Mutating a nanobody against the minor tail protein

The target is the minor tail protein: MSELAASLERIVTALEAAGVSATTDARNLNPPCAWVTVADVTTPTLCGGYQVRAAVCLIAGDFGSGQSLGALGELLDKAAEVVTFDEPVKPMTVTPPGVGVALPALVITTTT

The starting nanobody, numbered sequentially along its chain, is: EVQLVESGGGLVQAGGSLRLSCVASGIDIKYTIMAWYRQPPGNERDWVATIGKKAAFYADSVKGRFTVSRDNAKNTLYLQMNSLEPEDTATYYCWDERNGIWGQGTLVTVSS

Predicted complex (target, then binder):
């Protein structure tokens, strides 16, 4: 497994330990869940190698408008236990394959 | 600058106990998400336990037997390992989630 893939899988493992279903594969999104992907990759100057910033997209299930915010809050509280937030968490929408509707999401950026 | 130094590994009989230590410098572990991983001979590193901001999380294979904790005054992370089994034989690594830093590891060998 590449170090890039290993970095994302460590985040998946941590999220699942905290009770958040997570995956790196966008084809396997079953909200409520977290989609873990690369935000960017940089090369540190002194130690060599590269540094990965990950995007953790917390995606609520489609259970009605009032329940979406509560579901996102619960996902966020769990993720905060095991993921450091590098930036303010940003809202977005995601339309997972097979769901057919746009779902509310929150994006966490974290350094691995 | 950030350094993690594990210690406390050794040879132990099945059913025995060990306490691993990870002394940190360059970070304040009170405010850091930290984890233990282990690498069995010839295998990839496997997640063991994470100490989050409010709670600790464990792999299913170690729940009830292992306990992770912090001593903030000594800036030290601990892993208490009880009821050890031969399958627990591995090099154990301390991991700093924020900076992506590993310690050098400490070898635990559990004999039958």
């Amino acid at each position: 497994m590449s170090e890039l893939a290993a970095s994302l899988e460590r985040i998946v493992t941590a999220l699942e330990a905290a009770g958040v279903s997570a995956t790196t594969d966008a084809r396997n999104l079953n909200p409520p869940c977290a989609w873990v992907t690369v935000a960017d990759v940089t090369t540190p100057t002194l130690c060599g190698g590269y540094q990965v910033r990950a995007a953790v997209c917390l995606i609520a299930g489609d259970f009605g408008s009032g329940q979406s915010l509560g579901a996102l809050g619960e996902l966020l509280d769990k993720a905060a236990e095991v993921v450091t937030f590098d930036e303010p968490v940003k809202p977005m929408t995601v339309t997972p394959p097979g769901v057919g509707v746009a779902l509310p999401a929150l994006v966490i950026t974290t350094t691995t | 600058e950030v350094q993690l130094v594990e210690s406390g590994g050794g040879l132990v009989q099945a059913g025995g106990s060990l306490r691993l230590s990870c002394v940190a410098s360059g970070i304040d572990i009170k405010y850091t998400i930290m984890a233990w991983y282990r690498q069995p001979p010839g295998n990839e590193r496997d997640w063991v336990a994470t100490i989050g901001k409010k709670a600790a999380f464990y792999a299913d294979s170690v729940k009830g037997r292992f306990t992770v904790s912090r001593d903030n005054a000594k800036n030290t992370l601990y892993l208490q390992m009880n009821s050890l089994e031969p399958e627990d034989t591995a090099t154990y690594y301390c991991w700093d989630e924020r900076n992506g830093i590993w310690g050098q590891g400490t070898l635990v060998t559990v004999s039958s």

All structures and binding changes described here are computed predictions, not measurements.

The first design, G52N in the nanobody's CDR2, is predicted to bind far worse than the start, which remains the running best. G52 only grazes target E81, and the asparagine variant cannot be placed reliably. Glycine has no side chain, so it may be what lets this loop approach the target helix.

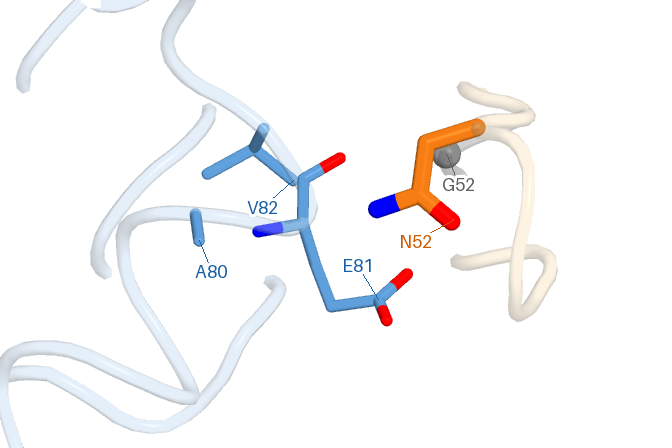
G52N overlaid on the earlier pose, with the old residue gray, the new one orange and target A80, E81 and V82 blue. Each close-up shows one of several predicted models, with close polar atoms joined by dashes; only those that persist from model to model count as bonds in the text.

G52F/F57L, both in CDR2, is also predicted to bind far worse. F57 originally rests against target A17, A18, E81 and V82, while the new contacts are uncertain. Added bulk at 52, loss of the ring at 57, or both could be responsible.

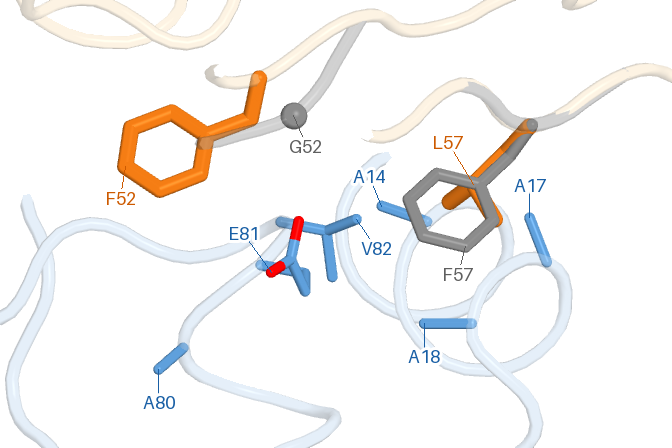
G52F/F57L overlaid on the earlier pose, near target A17, A18, E81 and V82.

With G52L, predicted binding is again far worse. No dependable pose replaces glycine's light contact with target E81, but a branched hydrophobic residue fares as poorly as polar asparagine, which suggests a problem of space.

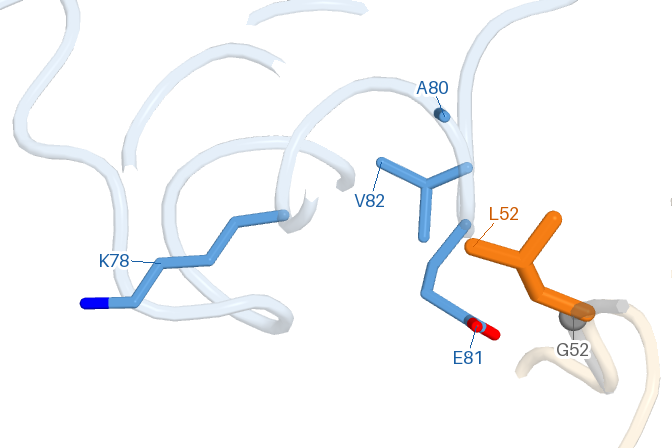
G52L overlaid on the earlier pose, with target K78, A80, E81 and V82.

K54R, in CDR2, is predicted to bind worse. K54 lies against target E81 and hydrogen bonds to it through the backbone. Arginine keeps both backbone and charge, and its placement is uncertain, so the contacts do not explain the loss.

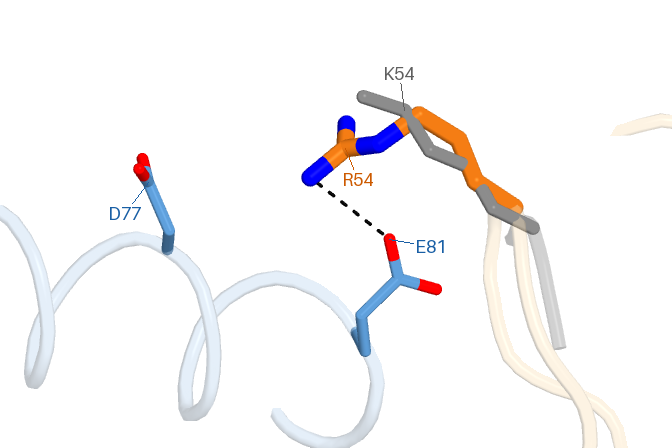
K54R beside target D77 and E81.

In CDR3, R98K is predicted to bind worse. R98 leans on target T84 and forms a salt bridge with target D86. Lysine's contacts are unresolved, but its shorter side chain may reproduce that arrangement poorly despite being positive.

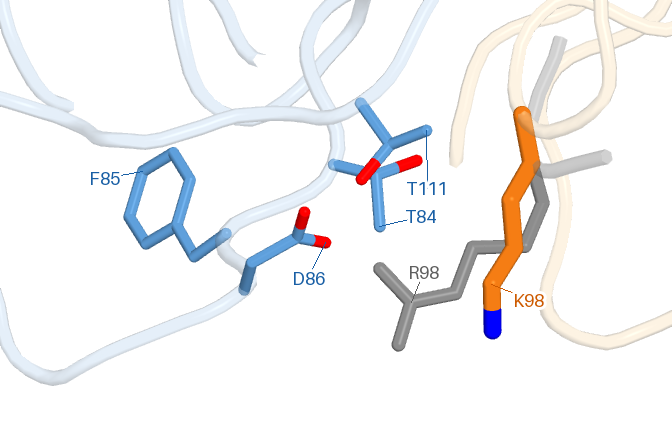
R98K with target T84, F85, D86 and T111.

W95E, also in CDR3, gives far worse predicted binding. W95 sits against R10 on a target helix. Glutamate could in principle pair with arginine, yet no reliable pose emerges, suggesting that the broad aromatic surface matters more than an opposite charge.

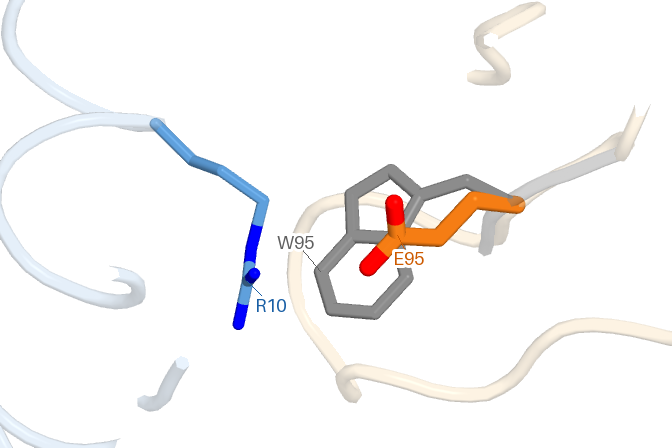
W95E overlaid on the earlier pose, beside target R10.

The CDR3 mutation G100R is predicted to bind worse. G100 has no consistent target contact, and none can be assigned to arginine with confidence. A long, charged side chain may fit poorly here, though the contacts leave the cause open.

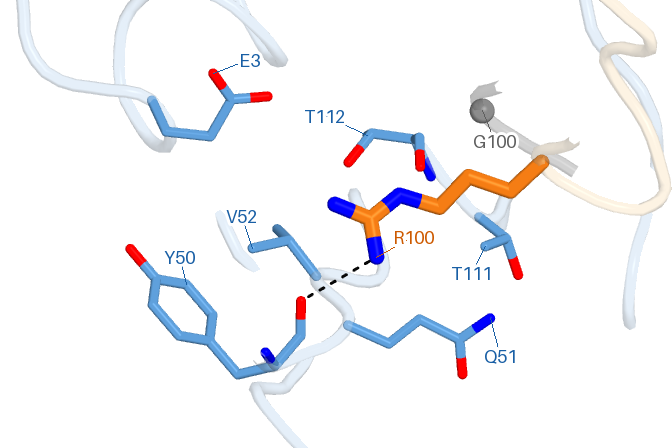
G100R near target E3, Y50, T111 and T112.

For F57D, the prediction is far worse binding. The ring that covers target A17, A18, E81 and V82 is gone, and the new pose is uncertain. Aspartate is probably a poor match for a largely nonpolar patch whose only charge is also negative.

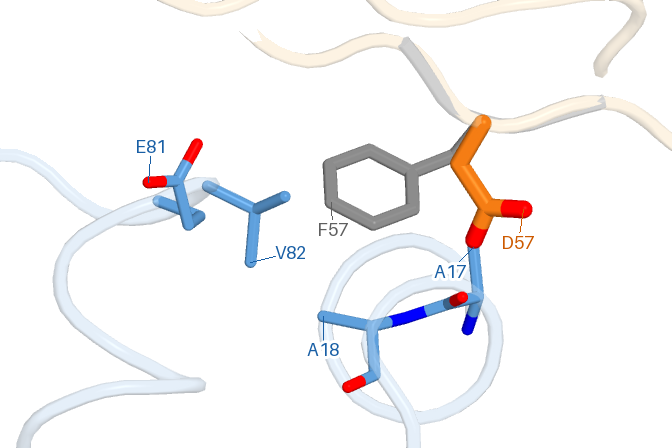
F57D overlaid on the earlier pose, with target A17, A18, E81 and V82.

I33Y, in CDR1, is predicted to bind far worse. I33 nestles against target E81, V82 and V83, where a helix gives way to a loop. Tyrosine finds no clear placement and may be too large for the site.

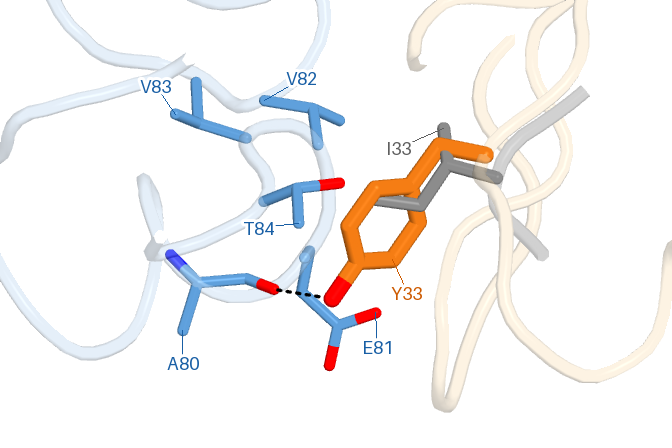
I33Y with target residues A80 through T84.

The G52M design is predicted to bind far worse. Where glycine brushes target E81, even flexible methionine yields no trustworthy pose. Together, the substitutions here suggest a need for minimal size or for a backbone shape that glycine adopts easily.

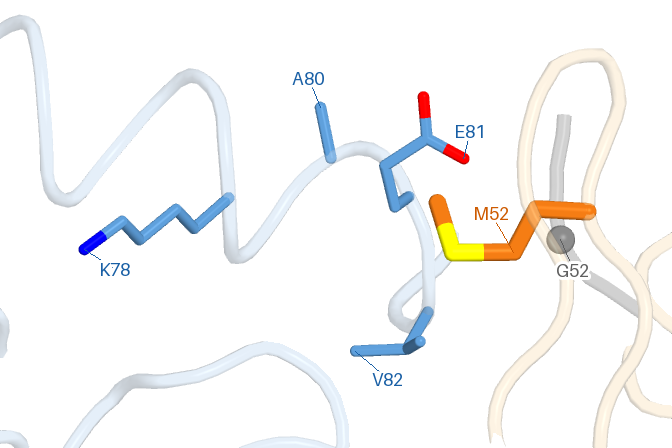
G52M overlaid on the earlier pose, near target K78, A80, E81 and V82.

R98I makes predicted binding far worse. Isoleucine cannot replace arginine's salt bridge with target D86, and whether it reaches target T84 is unclear. The milder loss with lysine suggests that length and positive charge both help in the starting design.

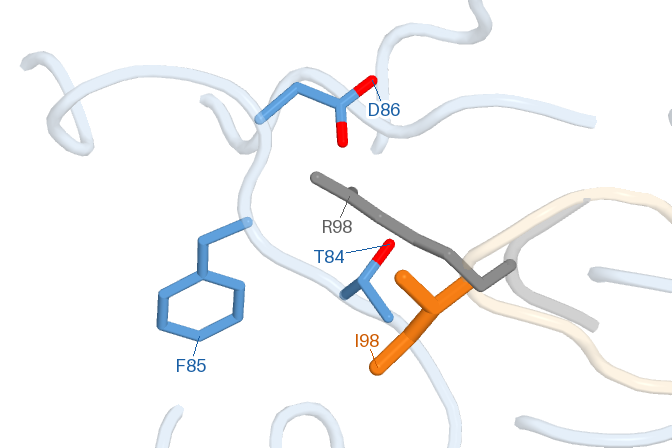
R98I beside target T84, F85 and D86.

K53R, in CDR2, is predicted to bind better and becomes the running best. K53 uses its backbone to hydrogen bond with the backbone and side chain of target E81. Arginine retains these bonds, settles against E81 and adds a hydrogen bond to the backbone of target A80. Its guanidinium group is a versatile donor that may suit the exposed carbonyls at a helix end.

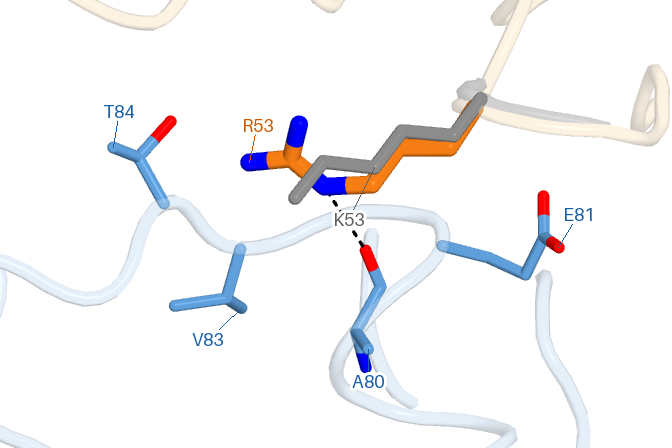
K53R with target A80, E81, V83 and T84.

Added to K53R, the CDR3 pair E97P/R98D is predicted to bind far worse and is dropped. In the running best, E97 hydrogen bonds to the backbone and side chain of target T84, while R98 touches T84 but no longer shows its salt bridge. The new contacts are uncertain. Proline lacks glutamate's bonding side chain and aspartate reverses the charge at 98, so either could be at fault.

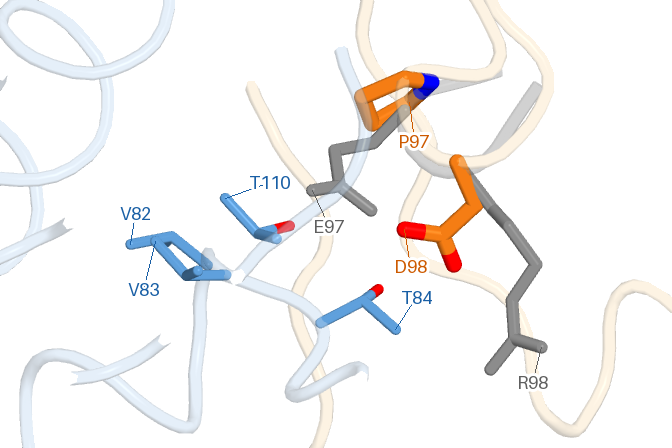
E97P/R98D overlaid on the earlier pose, with target V82, V83, T84 and T110.

I33H is predicted to bind far worse than the running best. Isoleucine's fit against target E81, V82 and V83 gives way to an unresolved pose. A flat, polar ring seems a poor substitute for a compact aliphatic group.

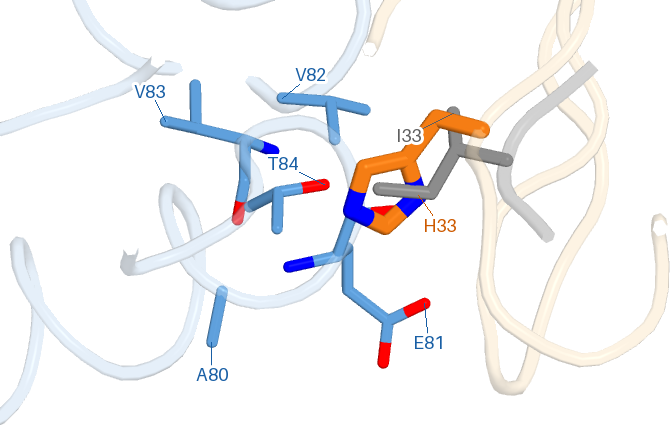
I33H near target residues A80 through T84.

I33K likewise has far worse predicted binding. Lysine cannot be positioned reliably, even with acidic target E81 nearby. As with tyrosine and histidine, the likely cost is isoleucine's snug hydrophobic contact with target V82 and V83.

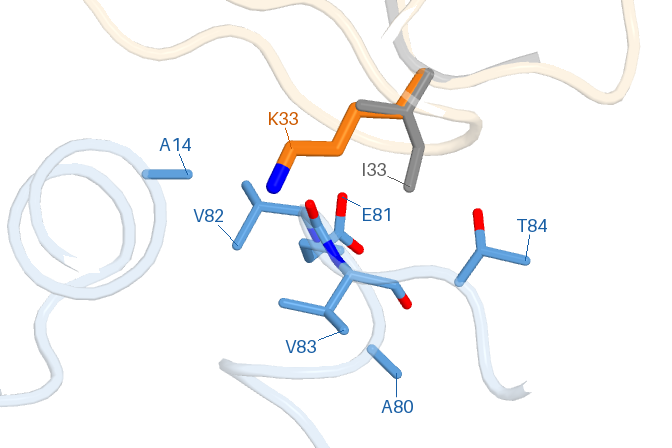
I33K overlaid on the earlier pose, with target A14 and A80 through T84.

K30S/G100N, spanning CDR1 and CDR3, is predicted to bind better, and both mutations join K53R in the running best. Position 30 has no lasting target contact before or after. Unlike glycine, N100 hydrogen bonds to target E3 and R10 and rests against target T112. A neutral amide both donates and accepts hydrogen bonds, so it may suit these opposite charges better than arginine does. The contacts point to G100N, but neither mutation is tested alone, so the credit cannot be assigned.

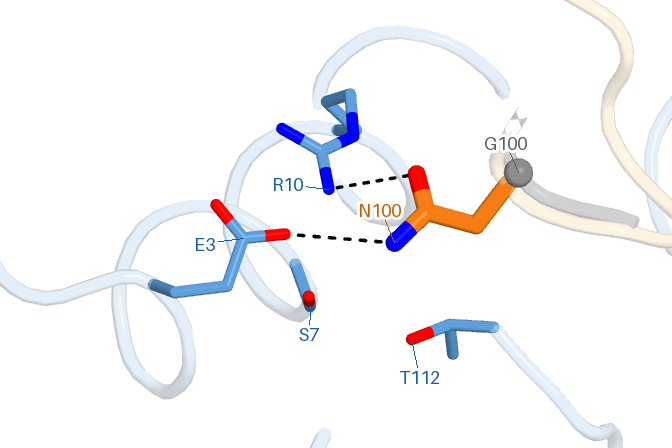
G100N with target E3, S7, R10 and T112.

F57Y is predicted to bind better than that design and is carried forward. Tyrosine preserves the ring's contacts with target A17, A18, E81 and V82 and adds a hydrogen bond to E81. Elsewhere, the backbone of nanobody R53 loses its bond to the E81 side chain. Gaining a hydroxyl while keeping the aromatic surface apparently outweighs that loss.

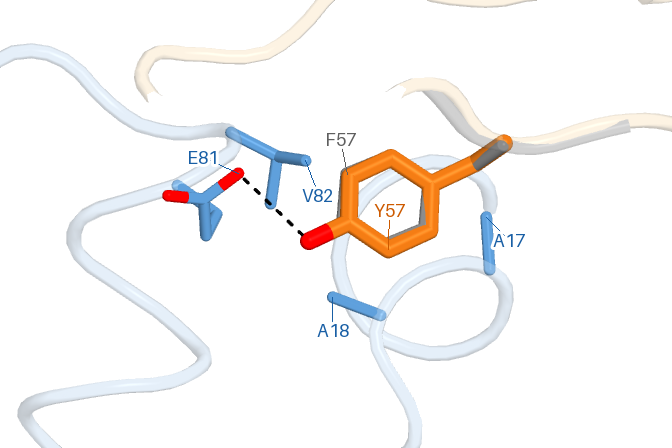
F57Y beside target A17, A18, E81 and V82.

The best design overall is K30S/K53R/F57Y/G100N. It is predicted to bind far better than the start, with moderate confidence in its modelled interface.

Its sequence is: EVQLVESGGGLVQAGGSLRLSCVASGIDISYTIMAWYRQPPGNERDWVATIGRKAAYYADSVKGRFTVSRDNAKNTLYLQMNSLEPEDTATYYCWDERNNIWGQGTLVTVSS

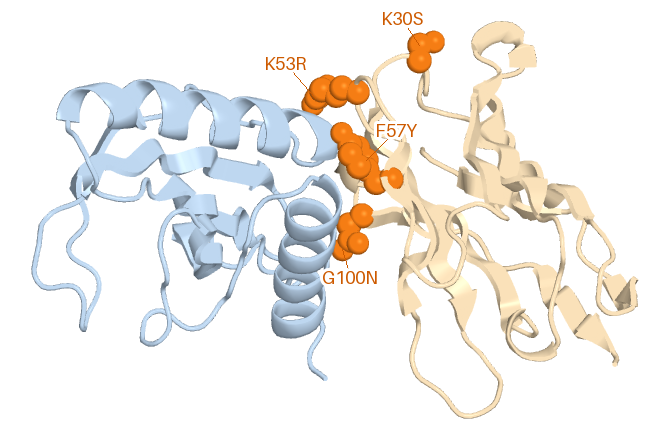
The whole final complex, with the target pale blue, the nanobody pale orange and the side chains that differ from the start as orange spheres.

Against this target, the predictions favor a binder that grips the helix end around target E81. Nanobody residues 53 to 55 hydrogen bond to E81 through their backbones, with arginine preferred over lysine at 53, where it also reaches target A80, and lysine over arginine at 54. Position 52 is best left as glycine, position 33 favors compact, hydrophobic isoleucine, and position 57 favors an aromatic ring, especially tyrosine.

On the target's N-terminal helix, nanobody Y37, W95 and W102 gather around target R10, and nanobody W47 covers target T13 and A17, although only W95 is probed by mutation. A small amide at 100, introduced alongside serine at 30, links target E3 and R10, while nanobody E97 holds target T84. Arginine is the preferred residue among those tried at 98, though it has no steady contact in the final interface.

The predictions argue against larger residues at 52, rings or positive charge at 33, acids in place of the aromatics at 57 and 95, and arginine at 100. They favor keeping the existing hydrophobic contacts and adding hydrogen bonds around them.